Replacements in an antibody Fv modelled against a Lokiarchaeota ArsR family regulator

The target was an ArsR family transcriptional regulator from Candidatus Lokiarchaeota, possibly a single domain of it. Nothing was measured experimentally; all structures and binding effects were computed predictions. Residues are numbered sequentially along each chain, without an antibody numbering scheme.

Target sequence: MHRTNMKLENLRLDLLKALSDETRLKLLEFLRHGNEICVCDIEKVFDKTQSTLSRHLKTLTQAGILESRRDGNKKLFKVKDTQIFKLLAVVDNLIKRNERFKKIVELQQKI

Starting Fv: VH: QVQLVESGGGVVQPGGSLRLSCAASGFTFSSYHMHWVRQVPGKGLEWVAIIWYDGSNKYYADSVQGRFTISRDNSKKTLFLRMNSLRAEDTAVYYCAKQAKGGNDFDYWGQGTLVTVSS VL: DIQMTQSPSTLSASVGDRVTITCRASQGIDFYLAWYQQKPGKAPKLLIYKIIFLHSGVPSRFSGSGSGTEFTLTITSLQPEDFATYYCQQIEVLYTFGQGTKVEIK

Backbone model:
């Protein structure tokens, strides 16, 4: 769905929607080290079809979170800007402020 | 060049105490979680403890909980392990290890220091 | 706690062989799996992280595979310097090593 106005709230919504998926969050974590990879290799690790993974990668790329390049017949993906992980760290810190979840976050948080 | 150098190992009687040090260089020490891992000679690796980059959180293997304390001095780029109430089963080579960003894998290790607990 | 079980414990092989080492987790660990190599008297070295990514400087004859609870390290053409002990490690919740697999000269 194409958005025709460039209001900040719509841009925020598009970014947050791109992040609001378990597979897309795991893909970001998988690519965190600055590694560059094709969907064919991601498929070997994730329990998802290549078409499903391609759709998720496209969504993240269209939101400006990933970037891609061609290398021969393969399309390679990597994180465009590591600022996205600072955003996720802020999310984790907000979750941690709830005492119920503090220990869970502390044991599982990735930096 | 990342470098980790452990020191402080030696022979100690059961019930005794030791303090291990790990001098770090070649990376921004205060940006990384650090670990201790031990290995009984001829046996496998056993994770011992983690300390967060800023010292705010510490976690221990059940086998050492309540007896060992991990700490760090970021201004001196040094990691510590204080070991109290030592037992024969604590005899091992102790390694310090650096956690990689974003992956939790241990990308650089020291060469280890031997701790022997014997009567 | 997540337990990691490697098989085999010891493996005899010749230079040029294809070697396969298996690691099983007691519960799902997503992609939070690393492999380490250790030679006698030396510290471990990271080989592979996140199941499939080679650490800097690791030869391409090493590869990792698997998902969920079953993971494999493969050496496609064993070299003299590859005779060592190999450990898997889960890093999903805390940091548990497998018991190790020693690769020896046949």
């Amino acid at each position: 769905m194409h958005r025709t106005n460039m209001k900040l709230e719509n841009l925020r919504l598009d970014l947050l929607k791109a992040l609001s998926d378990e597979t897309r969050l795991k893909l970001l974590e998988f690519l965190r080290h600055g590694n560059e990879i094709c969907v064919c290799d991601i498929e070997k690790v994730f329990d998802k079809t290549q078409s499903t993974l391609s759709r998720h990668l496209k969504t993240l790329t269209q939101a400006g979170i990933l970037e891609s390049r061609r290398d021969g017949n393969k399309k390679l993906f990597k994180v465009k800007d590591t600022q996205i992980f600072k955003l996720l760290a802020v999310v984790d810190n907000l979750i941690k402020r709830n005492e119920r979840f503090k220990k869970i976050v502390e044991l599982q948080q990735k930096i | 060049q990342v470098q980790l150098v452990e020191s402080g190992g030696g022979v100690v009687q059961p019930g005794g105490s030791l303090r291990l040090s790990c001098a770090a260089s070649g990376f921004t020490f205060s940006s990384y979680h650090m670990h201790w891992v031990r290995q009984v000679p001829g046996k496998g690796l056993e994770w011992v403890a983690i300390i967060w980059y800023d010292g705010s959180n510490k976690y221990y293997a059940d086998s050492v909980q309540g007896r060992f304390t991990i700490s760090r001095d970021n201004s001196k780029k040094t990691l510590f392990l204080r070991m109290n109430s030592l037992r024969a089963e604590d005899t091992a080579v102790y390694y310090c290890a650096k956690q990689a960003k974003g992956g939790n894998d241990f990308d650089y290790w020291g060469q280890g220091t031997l701790v022997t607990v014997s009567s | 706690d997540i337990q990691m079980t490697q098989s085999p414990s010891t493996l005899s092989a010749s230079v040029g062989d294809r070697v396969t080492i298996t690691c099983r987790a007691s519960q799902g660990i997503d992609f939070y799996l690393a492999w380490y190599q250790q030679k006698p008297g030396k510290a471990p070295k990271l080989l592979i992280y996140k199941i499939i990514f080679l650490h800097s400087g690791v030869p391409s004859r090493f590869s990792g595979s698997g998902s969920g609870t079953e993971f494999t390290l493969t050496i496609t053409s064993l070299q003299p310097e590859d005779f060592a002990t190999y450990y898997c490690q889960q890093i999903e919740v805390l940091y548990t090593f497998g018991q190790g697999t020693k690769v020896e000269i046949k």

The starting design sat across two regions of the target. Light-chain Phe31, Ile52 and Phe53 gathered around target Phe30 and, between them, reached Ile37, Val45 and Phe46. Light-chain Asp30 formed a salt bridge with target Lys26, and light-chain Lys50 hydrogen-bonded to the backbone of target Glu29 and Phe30. Heavy-chain Trp52, Asn57 and Tyr59 met target Glu106 in the C-terminal helix, while CDR-H3 touched target His33 and the terminal Ile111. Each trial was compared with the parent sequence, meaning the best design up to that point.

Trial 1. The variant combining heavy-chain G102S with light-chain K50R/I51L was predicted to have lower affinity. Ser102 lay against target Arg32 and hydrogen-bonded to target His33, but gave up the glycine's backbone bond with Ile111. Arg50 kept the bond to the backbone of target Glu29 and lost the one to Phe30, while Leu51 moved closer to Val45. The lost backbone bonds may have outweighed the gains, but no replacement could be singled out.

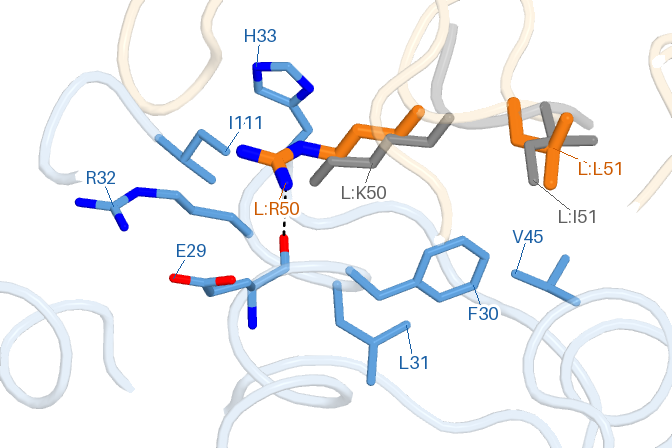
Light-chain K50R/I51L near target Glu29, Phe30 and Val45, with old side chains in gray, new ones in orange and target residues in blue. In every panel, a dashed line is a polar contact in that particular model; the text follows the consensus of the predictions, so the two can differ.

Trial 2. Heavy-chain N57S seemingly raised the computed affinity above that of the parent sequence. In CDR-H2, Asn57 had only rested against target Glu106, whereas Ser57 hydrogen-bonded to it, and heavy-chain Tyr59 now also reached target Lys103. The short side chain probably placed its hydroxyl well for the carboxylate without crowding the helix. This variant became the parent sequence.

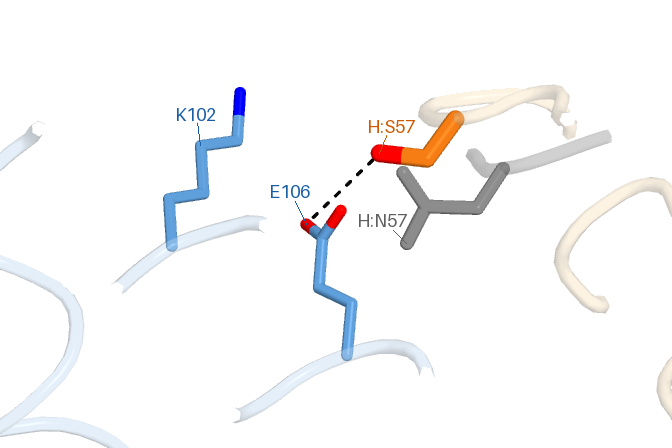
Heavy-chain N57S beside target Lys102 and Glu106.

Trial 3. Predicted binding after heavy-chain S57K was, tentatively, reduced. Lys57 exchanged the serine's hydrogen bond for a salt bridge with target Glu106, so the contacts alone did not explain the decline. A long, flexible side chain may have cost more to order and desolvate than the charge pair returned, especially with target Lys102 nearby.

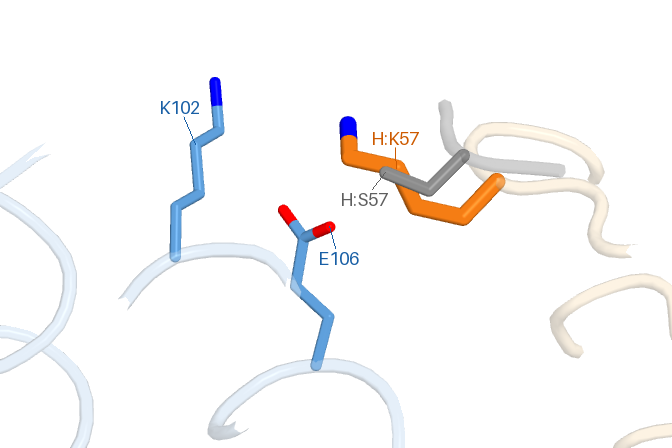
Heavy-chain S57K beside target Lys102 and Glu106.

Trial 4. With light-chain Y49H/K50N/F53T, the complex was expected to be less stable. Framework His49 added a hydrogen bond to target His33, but Asn50 lost the lysine's bonds to that residue and to the Glu29 backbone. Thr53 only grazed target Phe30 and Asn35, where the phenylalanine had covered both along with Ile37. Shortening these CDR-L2 side chains plausibly sacrificed polar reach and hydrophobic burial together.

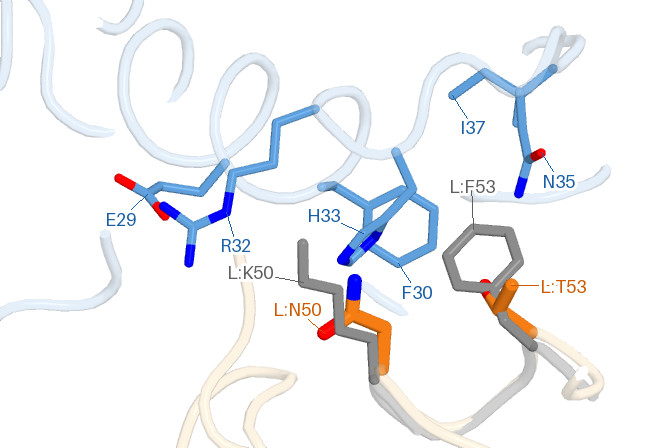
Light-chain K50N/F53T near target Glu29, Phe30, His33, Asn35 and Ile37.

Trial 5. Heavy-chain S57E was predicted to lower affinity. In place of the serine's hydrogen bond, it put a negative charge close to target Glu106. Heavy-chain Tyr59 also lost its bond to Glu106 and its contact with Lys103. Repulsion probably contributed, but since lysine had also fared worse, the position seemed to prefer a small, neutral donor to a long side chain of either charge.

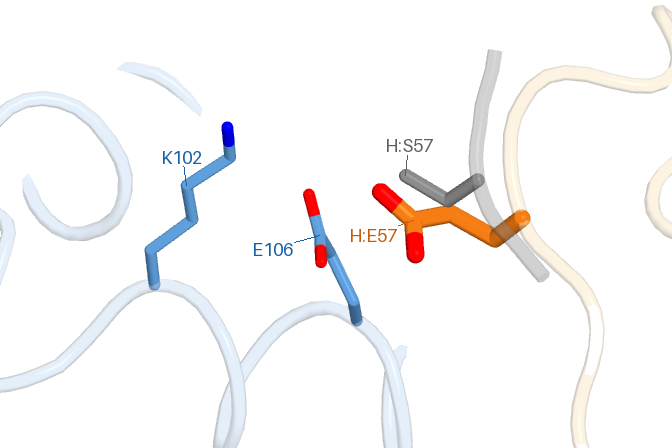
Heavy-chain S57E beside target Lys102 and Glu106.

Trial 6. The modelled affinity of heavy-chain G102Y/G103M/N104Q appeared about the same as that of the parent sequence. Tyr102 lay against target Arg32, Met103 settled on target His33, and Gln104 kept the asparagine's contact with Lys110. Backbone bonds from CDR-H3 to target His33 and Ile111 disappeared, so the added packing may simply have offset them. The parent sequence was retained.

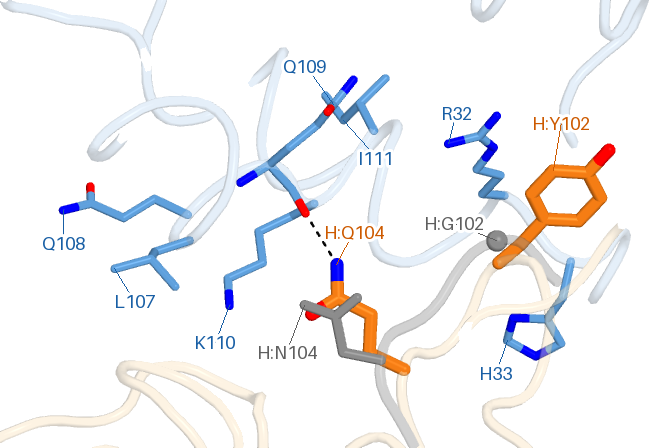
Heavy-chain G102Y/N104Q near target Arg32, His33, Lys110 and Ile111.

Trial 7. Computed binding after light-chain Y32I was tentatively weaker. Tyr32 in CDR-L1 had touched both target Glu29 and Lys110, linking the two regions of the site, whereas Ile32 held no lasting contact. The shorter, branched side chain apparently could not span the gap that the aromatic ring had filled.

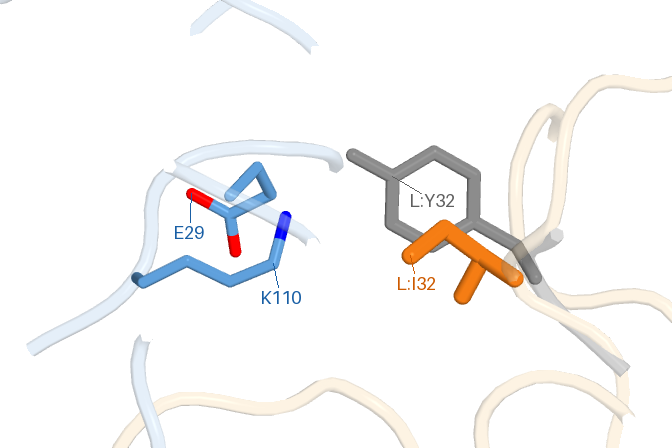
Light-chain Y32I with target Glu29 and Lys110.

Trial 8. Given light-chain V93R, the complex was expected to be about as stable as before. Val93 in CDR-L3 had only brushed target Gln108, and Arg93 found no consistent partner. This peripheral position seemed to tolerate a large charged residue without benefiting, and the replacement was not kept.

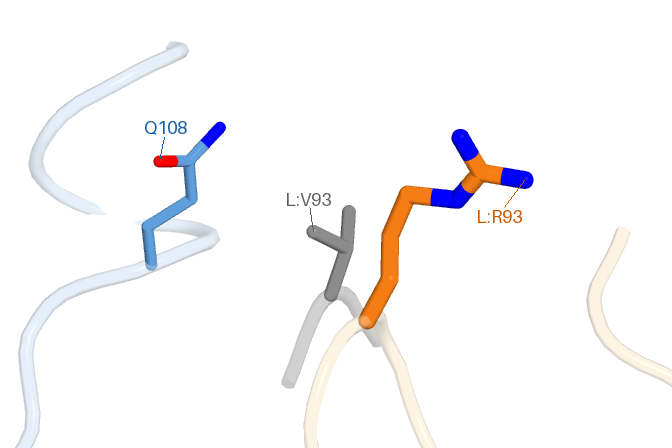
Light-chain V93R near target Gln108.

Trial 9. Heavy-chain G103S together with light-chain I52V/F53E was predicted to lower affinity greatly. The variant could not be placed reliably on the target, so its contacts were unknown. In the parent sequence, Gly103 made little contact, while Ile52 and Phe53 covered target Phe30, Ile37 and Val45. Trimming one hydrophobic side chain and charging the other was a likely cause, though neither replacement was tested alone.

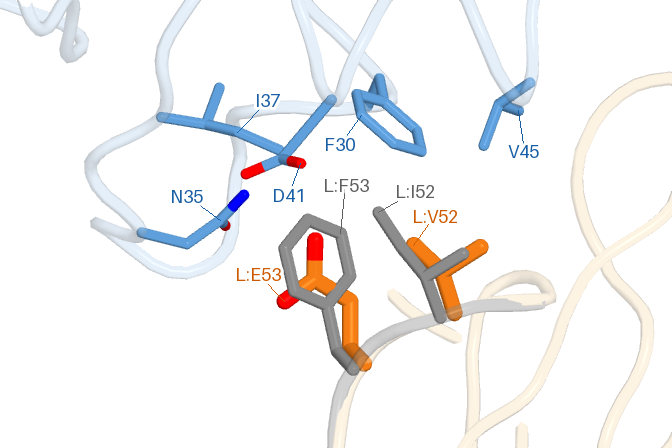
Light-chain I52V/F53E, laid onto the earlier design's pose, with target Phe30, Ile37, Asp41 and Val45.

Trial 10. Heavy-chain G102T seemingly left the computed affinity level with that of the parent sequence. Thr102 rested on target His33 instead of making the glycine's backbone bonds to His33 and Ile111. Light-chain Lys50 gained bonds to the backbone of target Phe30 and Arg32, while light-chain Tyr49 and Phe53 lost some packing. The glycine's bonds thus appeared dispensable, but the parent sequence stayed.

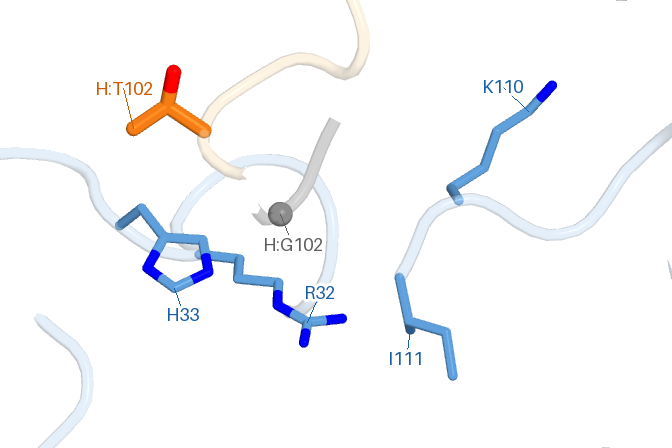
Heavy-chain G102T near target Arg32, His33 and Ile111.

Trial 11. Predicted binding after light-chain I52G was sharply reduced, and no dependable binding arrangement emerged. Glycine removed the side chain that had lain against target Phe30 and Val45, and may also have loosened CDR-L2. This single replacement suggested that hydrophobic bulk here was central to the interface, consistent with trial 9.

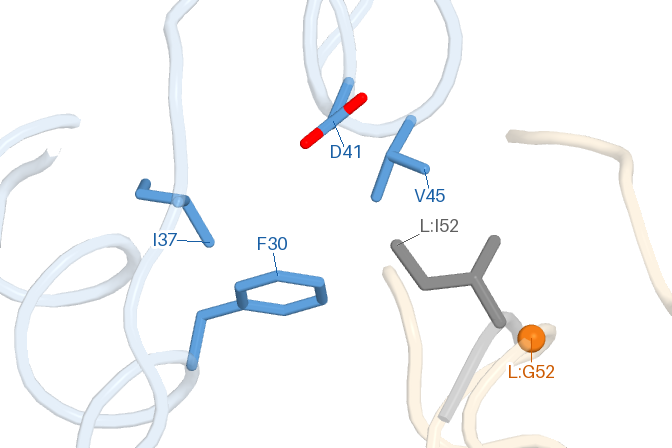
Light-chain I52G with target Phe30, Ile37, Asp41 and Val45.

Trial 12. With heavy-chain Y53S/G103I and light-chain E92K, the complex was expected to be more stable. Heavy-chain position 53 made no regular contact before or after. Ile103 packed against target His33, which the glycine had hardly reached, although heavy-chain Lys101 lost its backbone bond there. Glu92 had only skimmed target Leu107 and Gln108 in the parent sequence, whereas Lys92 bonded through its backbone to Lys110. The gain could not be assigned to any one replacement, and all three entered the parent sequence.

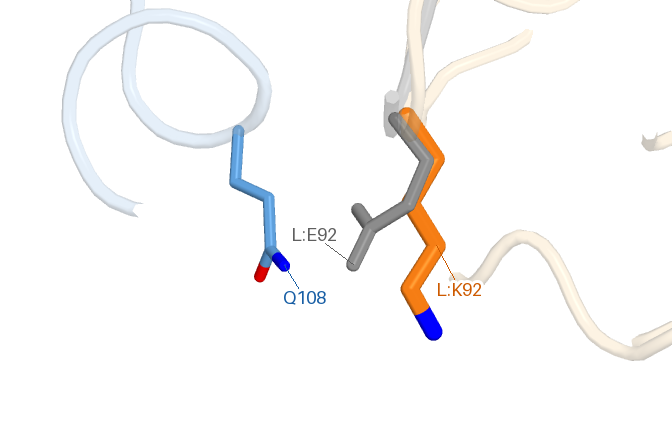
Light-chain E92K near target Gln108.

Trial 13. Heavy-chain K101T was predicted to leave affinity essentially intact. Lys101 had been only marginally in touch with target His33. Thr101 made a backbone hydrogen bond to it, while light-chain Tyr49 lost a bond to target Asn35. The exchange appeared even, and the lysine was kept.

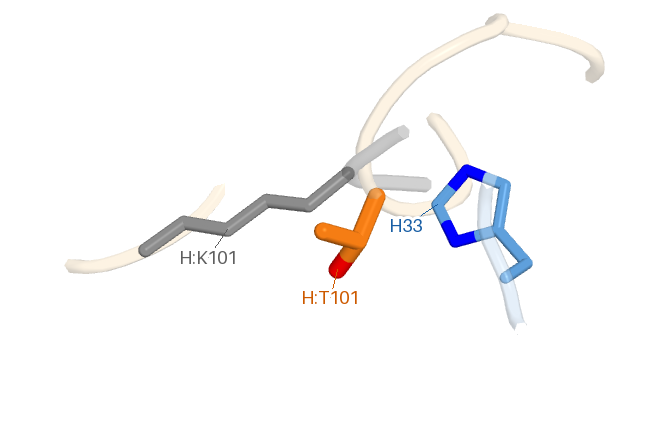
Heavy-chain K101T beside target His33.

Trial 14. For heavy-chain S57K/N104E with light-chain I91Q, the modelled affinity appeared far below that of the parent sequence. Glu104 and Gln91 preserved their predecessors' contacts with target Lys110, but Lys57 left Glu106 and bonded to Gln109. Heavy-chain Trp52 lost its packing on Glu106, and Tyr59 lost its bond to Glu106 and its contact with Lys103. This weakened hold on the helix probably mattered. S57K had been unfavorable alone, but the other replacements may have deepened the loss.

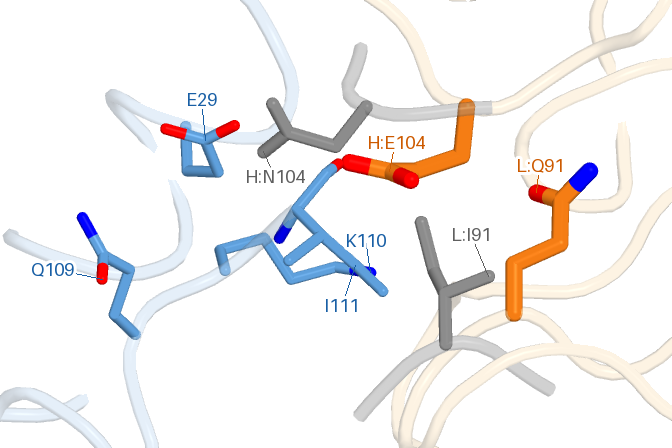
Heavy-chain N104E and light-chain I91Q near target Glu29, Gln109, Lys110 and Ile111.

Trial 15. Computed binding after heavy-chain Y59M was, tentatively, unchanged. Met59 covered target Lys103, Glu106 and Leu107 as the tyrosine had, without its hydrogen bond to Glu106. Heavy-chain Ser57 added packing on Glu106, and Lys101 regained its backbone bond to target His33. Covering the helix seemed more important here than the hydroxyl. Tyr59 was retained.

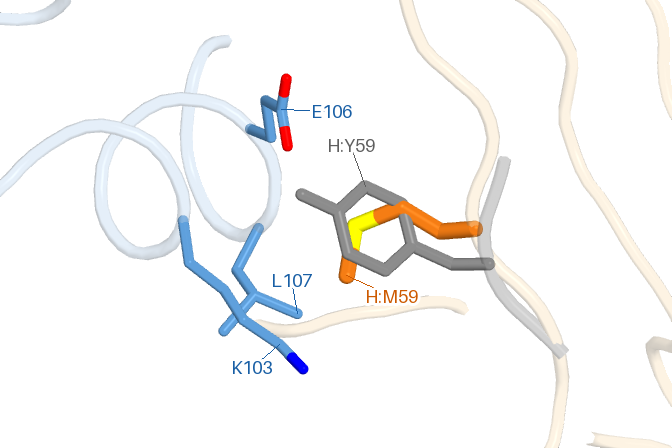
Heavy-chain Y59M against target Lys103, Glu106 and Leu107.

Trial 16. With light-chain I91D, the complex was expected to be more stable. Asp91 in CDR-L3 kept the isoleucine's backbone bond to target Lys110, and the new contacts arose elsewhere. Heavy-chain His33 and Gln99 hydrogen-bonded to the Lys110 backbone, and heavy-chain Trp52 packed against that residue. A small acidic side chain may have helped the lysine settle between the chains, although no salt bridge was seen. The replacement was kept.

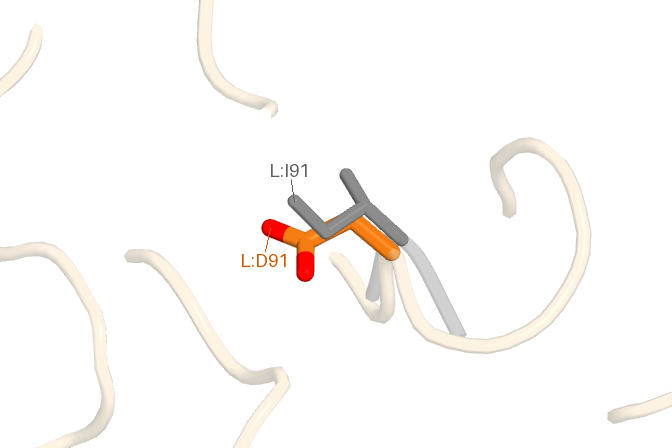
Close-up of light-chain I91D, with no target residue near enough to be drawn.

The best design carried heavy-chain Y53S/N57S/G103I and light-chain I91D/E92K. It was predicted to bind far better than the starting design, with a confidently modelled interface.

Final Fv: VH: QVQLVESGGGVVQPGGSLRLSCAASGFTFSSYHMHWVRQVPGKGLEWVAIIWSDGSSKYYADSVQGRFTISRDNSKKTLFLRMNSLRAEDTAVYYCAKQAKGINDFDYWGQGTLVTVSS VL: DIQMTQSPSTLSASVGDRVTITCRASQGIDFYLAWYQQKPGKAPKLLIYKIIFLHSGVPSRFSGSGSGTEFTLTITSLQPEDFATYYCQQDKVLYTFGQGTKVEIK

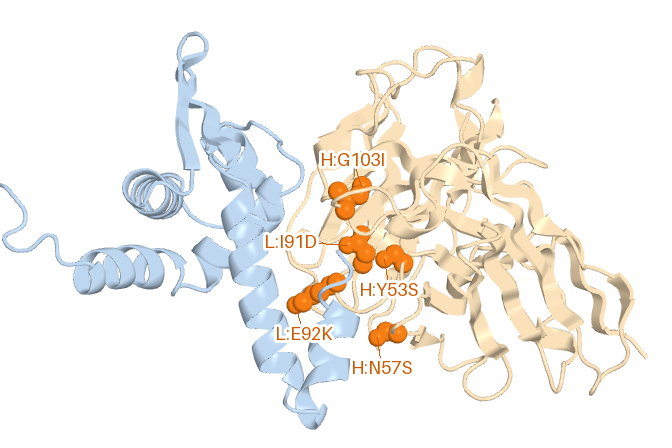
The final complex, with the target in pale blue, the binder in pale orange and side chains that differ from the start as orange spheres.

Around target Phe30, the predictions favored a hydrophobic cover from light-chain Ile52 and Phe53. Light-chain Phe31, the Asp30 salt bridge to target Lys26, and the reach of Lys50 to the target backbone persisted throughout the accepted designs. Light-chain position 32 favored an aromatic ring over a shorter branched side chain.

At the target's C-terminal end, the predictions favored a small hydroxyl at heavy-chain position 57 for Glu106, a sizeable packing residue at heavy-chain 59, and aspartate at light-chain 91, with both chains enclosing target Lys110. Heavy-chain Ile103 and light-chain Lys92 were supported only as part of a combination, while heavy-chain positions 101 and 102 and light-chain 93 tolerated change. The predictions argued against long charged residues at heavy-chain 57, against shortening light-chain Tyr32, and above all against stripping hydrophobic bulk from CDR-L2.